The target is a bacterial carrier domain-containing protein. Its binding site is mostly helical, with exposed hydrophobic side chains bordered by charged ones.

Target sequence: MNRNEIVRGVCECVAGVVDTDPSNVQEGDRILEDLGADSLDLLDLVFQLEQRFKIKISPRDIERRAQKELGGIPLEVEGVYTPEAIEQLRRAMPEVPHEELSEGLRSADLPRSFRVATFVRLVTRLMEEQYG

The starting binder is a minibinder of 70 residues: DRERREAELEFERKAARLLRRFKSRTDDPEYFEYVAPMIKALVRSHDHGHDNDDSRLFYLFFYYLIFLIQ

The two are predicted to dock like this:
């Protein structure tokens, strides 16, 4: 499956979750801020992508793998991300402007920076991992 | 007020629909066991204007999710 097919499928899933036409969904759109999603919609989207692309998004497996890679790095203090966490977030989400991922970022606000492109990258990565 | 109460009820109805969908997925019962507490905590947080403590599992899940894409 090529990039354009993945982008189309992700946009269709996003459109379904926020109840809009797929033509209204662009890779640069923020899921919450631009498309009006809420936290329940984000959770729904993750699992809709699993069904659409026939990939496994196991919450426990994701947690275990991330904990291994973090190696005990402190993520947040009193709900605010540490500088180490910010550096990691900037690497993981190159589509997000650095000013949104800067000192003072609260963990509760991170999802406001998620773009459609963030989930395109997620699906692309998982498909490479599971289907080679 | 009335508008706030309507928004709370709408959020709760959405949460209930999502819980039913995940409960009916017999192919992976782990989803329901893992996500149901997250959904319930989000509803409590939304309805009471509560801080992030109740929703911590949800935000941790998304933090770990983004590490998968690096």
């Amino acid at each position: 499956m090529n990039r354009n097919e993945i982008v189309r499928g992700v946009c269709e899933c996003v459109a379904g979750v926020v109840d809009t036409d797929p033509s209204n969904v662009q890779e640069g759109d923020r899921i919450l801020e631009d498309l009006g999603a809420d936290s329940l919609d984000l959770l729904d989207l993750v699992f809709q992508l699993e069904q659409r692309f026939k990939i496994k998004i196991s919450p426990r497996d994701i947690e275990r793998r991330a904990q291994k890679e973090l190696g005990g790095i402190p993520l947040e203090v009193e709900g605010v991300y540490t500088p180490e966490a910010i550096e990691q977030l900037r690497r993981a989400m190159p589509e997000v402007p650095h000013e949104e991922l800067s000192e003072g970022l609260r963990s509760a606000d991170l999802p406001r920076s998620f773009r459609v492109a963030t989930f395109v990258r997620l699906v692309t990565r998982l498909m490479e991992e599971q289907y080679g | 007020d009335r508008e706030r109460r309507e928004a709370e009820l709408e959020f709760e109805r959405k949460a209930a629909r999502l819980l039913r969908r995940f409960k009916s997925r017999t192919d992976d019962p782990e989803y329901f066991e893992y996500v149901a507490p997250m959904i319930k905590a989000l509803v409590r947080s939304h309805d009471h204007g509560h801080d992030n403590d109740d929703s911590r599992l949800f935000y941790l899940f998304f933090y770990y999710l983004i590490f998968l894409i690096q």

All structures and binding effects described here are computed, and none has been measured.

Binder helix 1 lies along the target's Asp38 to Phe47, helix 2 reaches the target's Pro59, and helix 3 presents a run of aromatic and aliphatic side chains. Each variant is compared with the parent, the best design up to that point. Edits are always in the binder, and the residues they contact belong to the target.

What do Phe22Tyr in helix 1 and Ile69Ala in helix 3 do?

Prediction: The pair destabilizes the complex. Tyr22 rests on the target's Phe47 just as phenylalanine does, but Ala69 keeps only Leu122 of isoleucine's two partners and loses Arg121. The shortened side chain is the likelier cause, although the edits are not separated.

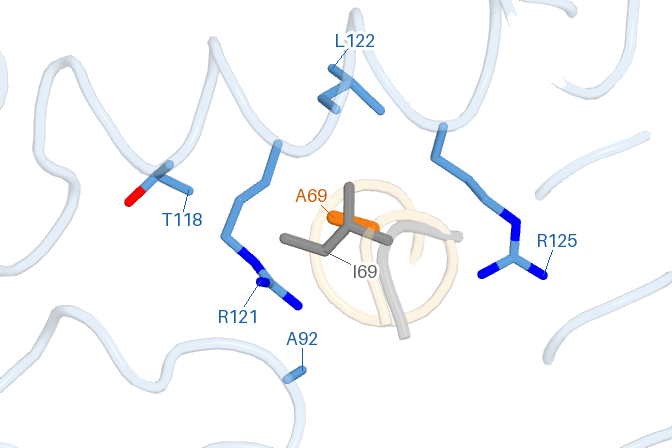
Ile69Ala near the target's Arg121 and Leu122, with the old side chain gray, the new one orange and target residues blue. Dashes in these pictures mark polar contacts in a single prediction; the text counts only contacts that most of the models share.

How does the binder fare with Phe11Leu, Glu30Arg, Phe58Ile and Phe67Tyr?

Prediction: It is expected to be a much weaker binder. In the parent, the three phenylalanines cover the target's Leu40, Ser39 and Leu70, respectively, and Glu30 pairs with Arg60. The variant cannot be placed reliably, so its contacts are unknown. Two lost rings and an arginine facing an arginine are plausible liabilities.

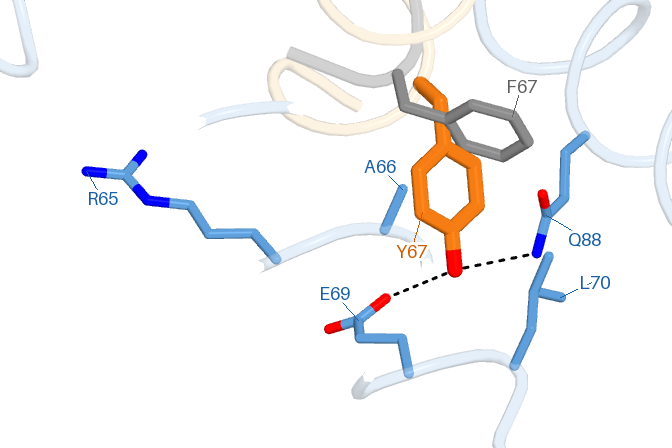
Phe67Tyr with the target's Ala66, Leu70 and Gln88.

What about Phe11Met with Leu42Glu?

Prediction: Together they are very harmful. Met11 keeps the target's Leu40 but lets go of Asp38. In helix 2, Glu42 hydrogen-bonds to Ser39, which leucine simply leaned on, but brings a charge against hydrophobic Leu40. The binder's Ala15 also leaves Leu40, suggesting a poorer fit at this end.

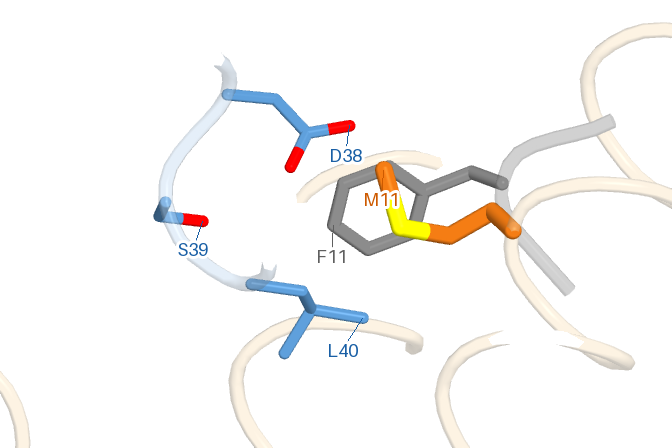
Phe11Met beside the target's Asp38, Ser39 and Leu40.

What follows from Glu33Arg and Phe58Leu?

Prediction: The complex is strongly destabilized. Glu33 in helix 2 only grazes the target's Arg60, and arginine puts a like charge beside it. In helix 3, Leu58 scarcely reaches Ser39, where the ring sat snugly. Repulsion and lost packing may both contribute.

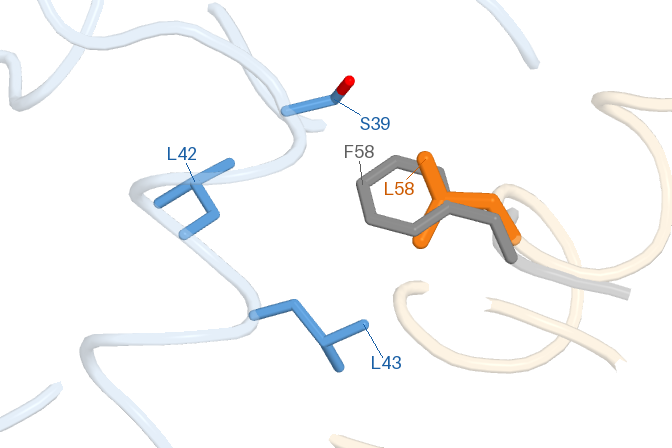
Phe58Leu with the target's Ser39, Leu42 and Leu43.

Suppose the edits are Phe11Leu, Lys14Glu, Ile39Ala and Tyr63Phe?

Prediction: A far weaker binder is expected. Positions 11, 14 and 39 all lose steady contact, giving up their cover of the target's Leu40 and lysine's salt bridges to Asp38 and Asp41. Phe63 retains tyrosine's partners, so the damage probably arises around Leu40, where glutamate would also face an acidic rim.

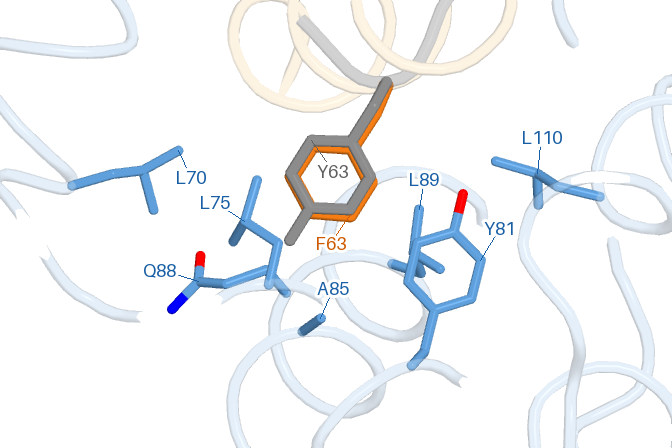
Tyr63Phe among the target's Leu75, Tyr81, Ala85 and Leu89.

How do Phe11Asn, Arg25Lys, Tyr34Phe and Leu68Gln affect binding?

Prediction: They are highly harmful as a set. Asn11 merely brushes the target's Asp38 and Leu40, Lys25 lacks arginine's salt bridge to Glu50, and Phe34 has no hydroxyl to bond to Glu63. Gln68 keeps Ile62 but loses Arg65. With losses in all three helices, no single cause stands out.

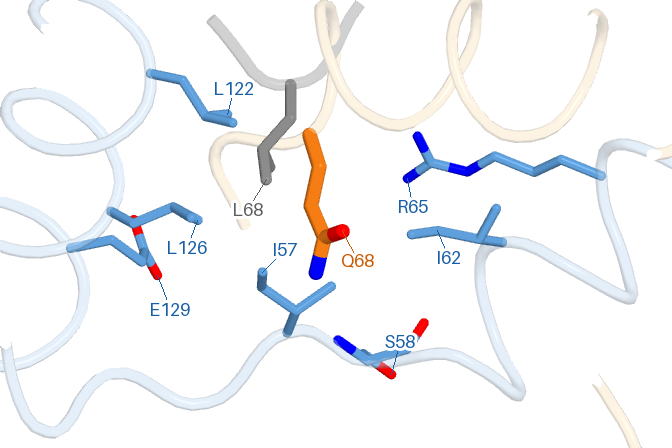
Leu68Gln near the target's Ile62 and Arg65.

What happens with Glu30Gln and Phe61Tyr?

Prediction: The pair is harmless but brings no clear gain, so the parent stays. Gln30 replaces a salt bridge to the target's Arg60 with a hydrogen bond. Tyr61 remains on Pro59 and trades Val46 for Ile62. Each edit seems to exchange one workable interaction for another.

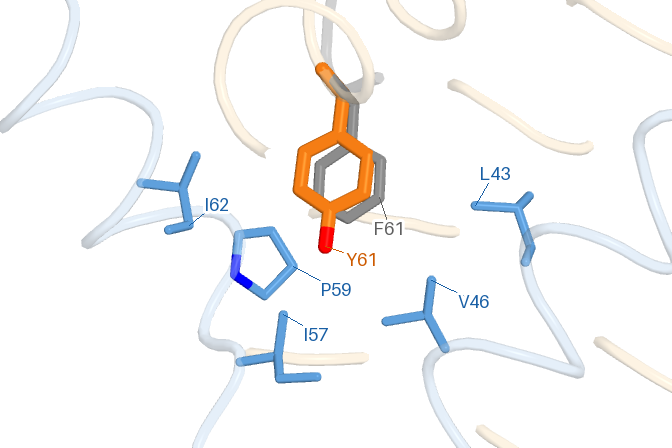
Phe61Tyr with the target's Val46, Pro59 and Ile62.

What comes of Asp47Asn with Tyr63Phe?

Prediction: This variant stabilizes the complex and becomes the parent. Position 47 in helix 2 has no lasting target contact before or after, and Phe63 in helix 3 keeps Leu75, Tyr81, Ala85 and Leu89. The binder's Gln70 gains Arg91, while its Tyr34 loses the bond to Glu63. These contacts hardly explain the gain, though shedding a hydroxyl in a hydrophobic pocket or a charge near an acidic target could help.

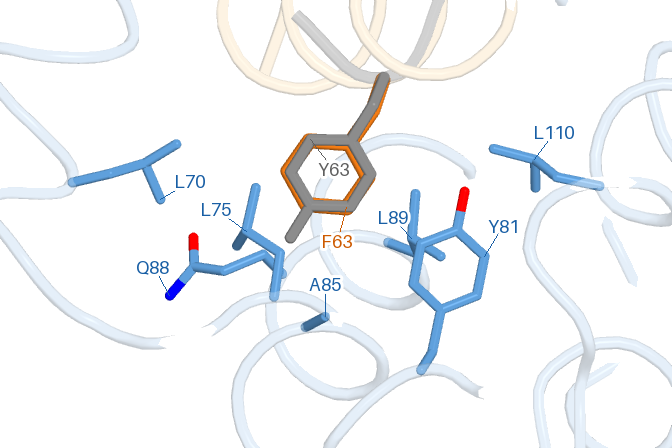
Tyr63Phe with the target's Leu75, Tyr81, Ala85 and Leu89.

How does this parent respond to Tyr31Asp and Tyr64Leu?

Prediction: Binding is expected to be much weaker. Tyr31 in helix 2 spans the target's Phe47, Glu50 and Pro59, whereas aspartate hydrogen-bonds to Ser58 and the Arg60 backbone. Leu64 leaves the stretch from Glu63 to Leu70 for Ile62 and Leu122. The binder's Phe61 also loses Pro59 and Ile62, so the combination may unsettle neighboring packing.

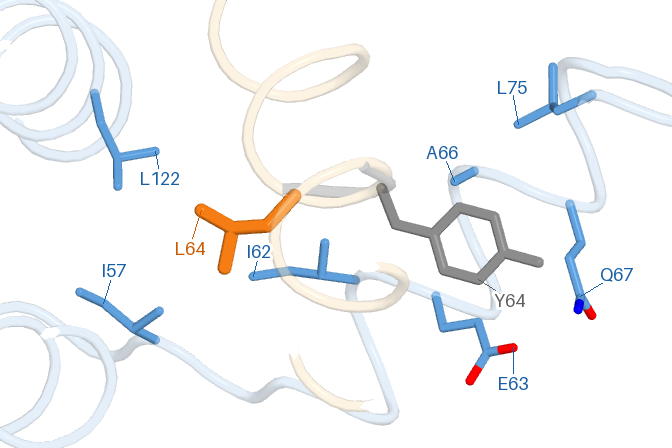
Tyr64Leu near the target's Ile62, Glu63, Ala66 and Leu122.

And with Arg25His, Asp28Phe, Tyr31Phe and Gln70Leu?

Prediction: These edits destabilize the complex. His25 gives up the salt bridge to the target's Glu50 to lie on Phe47, and Phe28, in a loop, settles against Glu50. Phe31 loses the hydrogen bonds to Glu50 and the Ile57 backbone, and terminal Leu70 loses the one to Gln88. The new nonpolar contacts apparently fail to repay the polar ones.

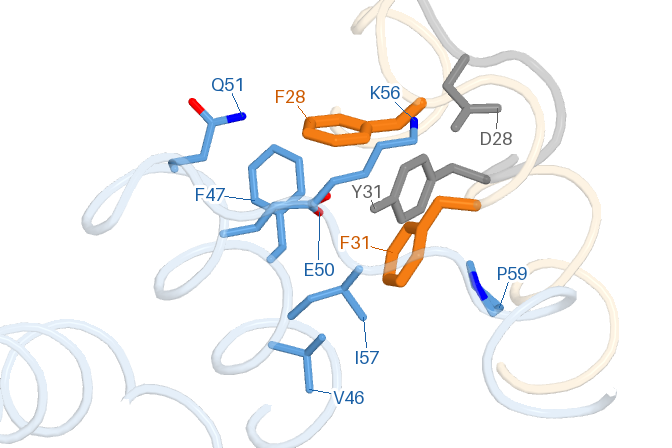
Tyr31Phe and Asp28Phe near the target's Val46, Glu50 and Pro59.

What is the effect of Phe22Ile, Asp28Leu, Ile39Thr and Phe61Ser?

Prediction: The effect is severely harmful. Ile22 still meets the target's Phe47, and Leu28 loses only a glancing touch on Lys56. Thr39, however, has little hold on Leu40 and Leu43, and Ser61 abandons Pro59 and Ile62. Small polar residues probably leave these hydrophobic surfaces underfilled.

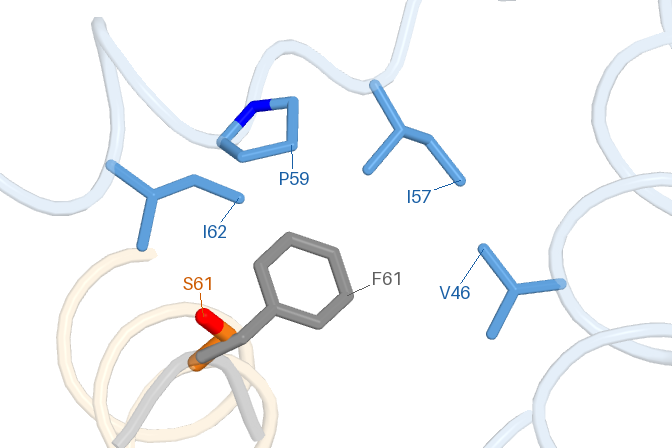
Phe61Ser with the target's Val46, Pro59 and Ile62.

What if the binder carries Arg25Tyr, Phe58Ser, Tyr59Trp and Leu65Met?

Prediction: It is a far weaker binder in the model, and it sits differently. Tyr25 swaps the target's Glu50 for Phe47, Ser58 moves from Ser39 to Ser107, and Trp59 leaves Ala108 and Pro111 for Leu75 and Glu76. Met65 quits Val46, Ile62 and Leu122 for Met93, Phe114 and Thr118. These new contacts likely reflect a displaced helix 3.

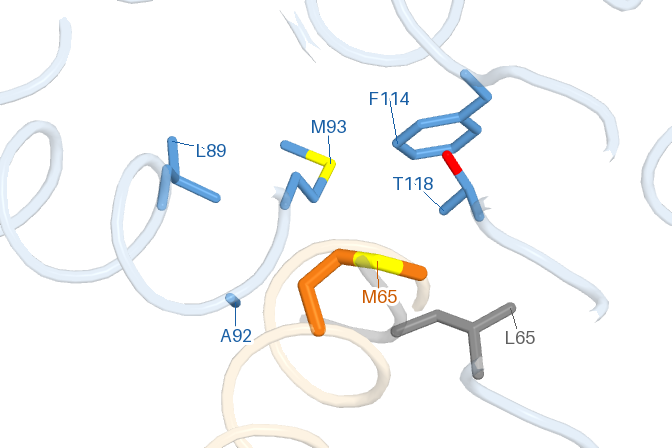
Leu65Met near the target's Met93, Phe114 and Thr118, with the old binder laid onto the new pose.

Where do Phe22Tyr, Tyr31Asp, Leu60Arg and Ile66Phe lead?

Prediction: The four are helpful together, and the variant becomes the parent. Phe66 in helix 3 trades the target's Met93 for Thr118, Phe119 and Leu122 while keeping Phe114, plausibly filling a hydrophobic hollow better. Tyr22 stays on Phe47, and position 60 remains peripheral, grazing Glu76 instead of Leu75.

Asp31 again bonds to the target's Ser58 and Arg60 backbone, and this time also rests on Pro59. Its presence in both a weaker and a stronger variant suggests that its value depends on the accompanying edits.

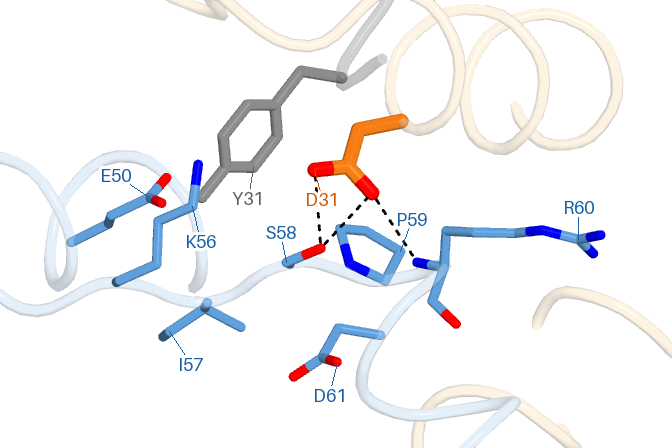
Tyr31Asp with the target's Ser58, Pro59 and Arg60.

What do Leu18Ser, Val35Leu, Arg60Phe and Leu65Glu do to this parent?

Prediction: They greatly destabilize the complex and shift the binder. Ser18 in helix 1 surrenders most of leucine's hold on the target's Leu43, Asp44 and Phe47. Leu35 keeps Pro59 but loses Phe47, and Phe60 finds no partner. Glu65 leaves Ile62 and Leu122, a nonpolar setting that would poorly accommodate its charge.

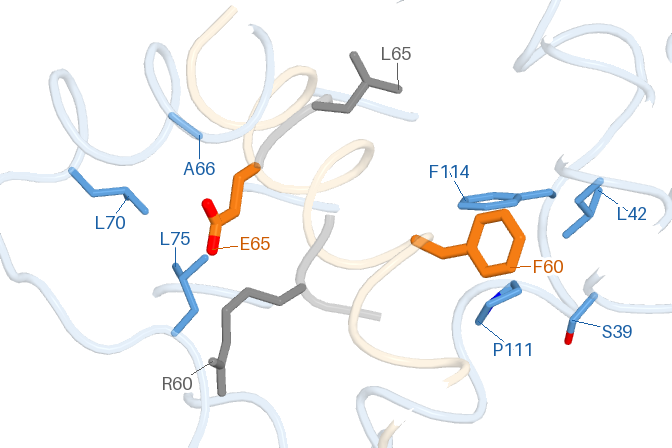
Leu65Glu and Arg60Phe with the target's Leu42, Leu75 and Phe114, the old binder laid onto the new pose.

How about Phe11Asp and Phe63Ile?

Prediction: Expect a much weaker binder. Asp11 still touches the target's Leu40 but sets a negative charge next to Asp38. Ile63 keeps Leu75, Tyr81 and Leu89 while losing Ala85. Repulsion and a less filled pocket are both reasonable explanations, and salt bridges regained elsewhere do not compensate.

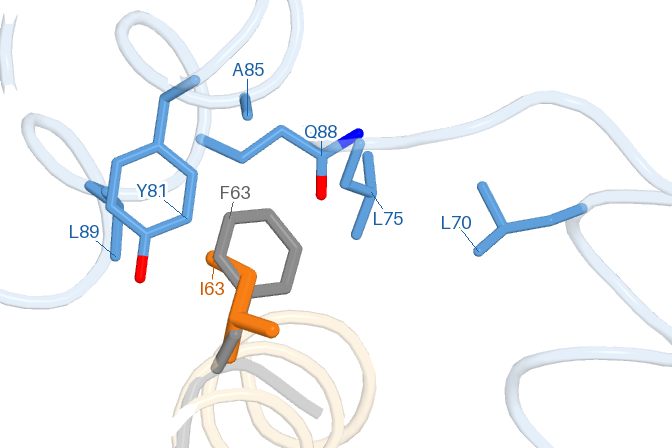
Phe63Ile among the target's Leu75, Tyr81, Ala85 and Leu89.

What results from Arg21Phe with Leu42Lys?

Prediction: The combination is harmful. Phe21 in helix 1 exchanges a salt bridge to the target's Asp44 for contact with Phe47. Lys42 only skims Ser39 and Leu40, where leucine fitted closely. Together with the earlier glutamate, this hints that neither charge suits position 42.

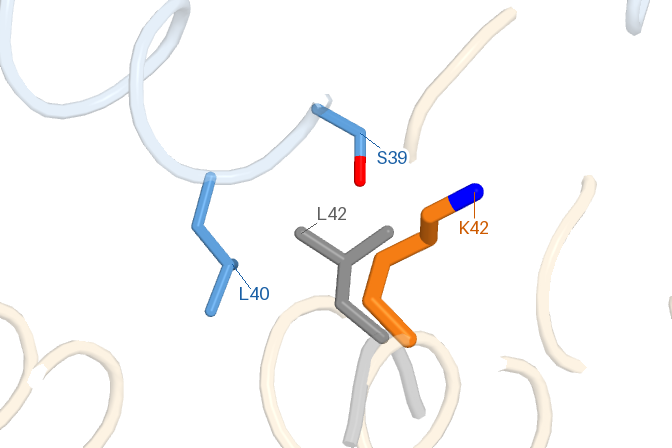
Leu42Lys beside the target's Ser39 and Leu40.

What do Tyr34Met and Tyr64Leu bring?

Prediction: They leave stability about unchanged and are not carried forward. Met34 preserves tyrosine's contacts with the target's Pro59, Arg60 and Glu63. Leu64 keeps Ala66 and gains Ile62 but drops Glu63, Gln67 and Leu70, while the binder's Glu30 and Arg60 gain salt bridges. Neither ring appears essential in this setting.

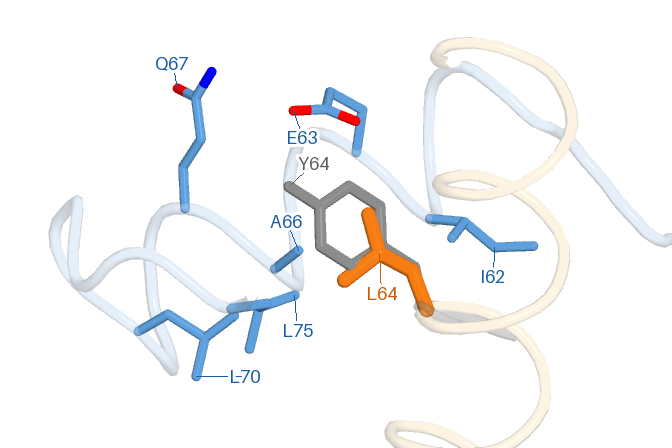
Tyr64Leu with the target's Ile62, Glu63, Ala66 and Leu70.

How does a variant with Met38Phe, Leu42Tyr, Tyr64Arg and Phe66Tyr compare?

Prediction: It is expected to bind far more weakly. Phe38 loses methionine's contact with the target's Leu43. Tyr42 adds a hydrogen bond to Ser39, and Arg64 pairs with Glu63 but loses Gln67 and Leu70. Tyr66 regains Met93 at the expense of Phe119 and Leu122. The added polar bonds seem unable to offset the lost packing.

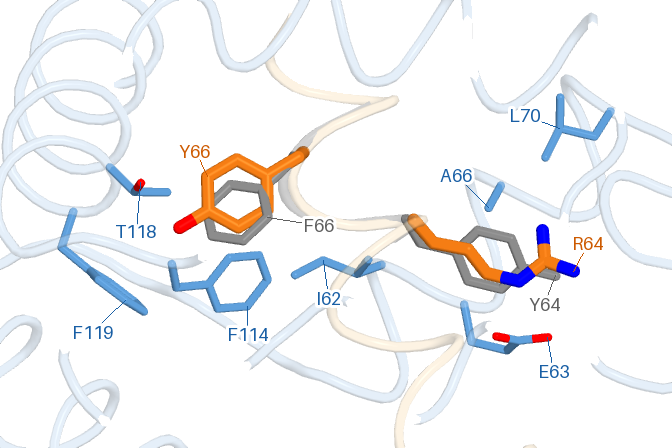
Phe66Tyr and Tyr64Arg with the target's Glu63, Phe114, Thr118 and Phe119.

The best design overall carries Asp47Asn and Tyr63Phe, followed by Phe22Tyr, Tyr31Asp, Leu60Arg and Ile66Phe. Its interface is modelled with confidence, and it is predicted to be a stronger binder than the starting design.

Final sequence: DRERREAELEFERKAARLLRRYKSRTDDPEDFEYVAPMIKALVRSHNHGHDNDDSRLFYRFFFYLFFLIQ

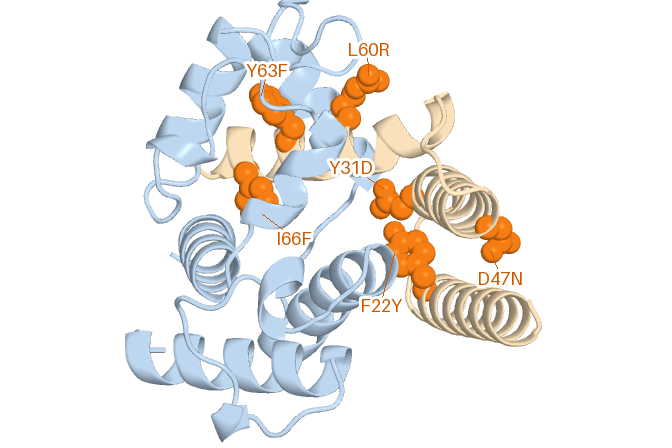
The whole final complex, with the target pale blue, the binder pale orange and side chains that differ from the start as orange spheres.

What does this target want from a binder?

The predictions favor broad hydrophobic coverage from helix 3, though no edit was tried alone. That means phenylalanine at 63 for the target's Leu75 and Leu89 pocket and at 66 for Phe114 and Phe119, rings at 58 and 61, and large aliphatic residues at 65 and 69 against Leu122. Around the target's Leu40 and Leu43, they favor the binder's Phe11, Leu18, Ile39 and Leu42. Every variant replacing Phe11, Leu42 or Phe58 is predicted to be weaker.

At the rim, the predictions favor the binder's Lys14 and Arg21 opposite the target's Asp38, Asp41 and Asp44, and, in the final combination, aspartate at 31 beside Ser58. Binder positions 30, 34 and 64 allow some variation. The changes to avoid are shrinking or charging the hydrophobic anchors, placing like charges near the target's Asp38 or Arg60, and giving up close packing for an extra polar bond.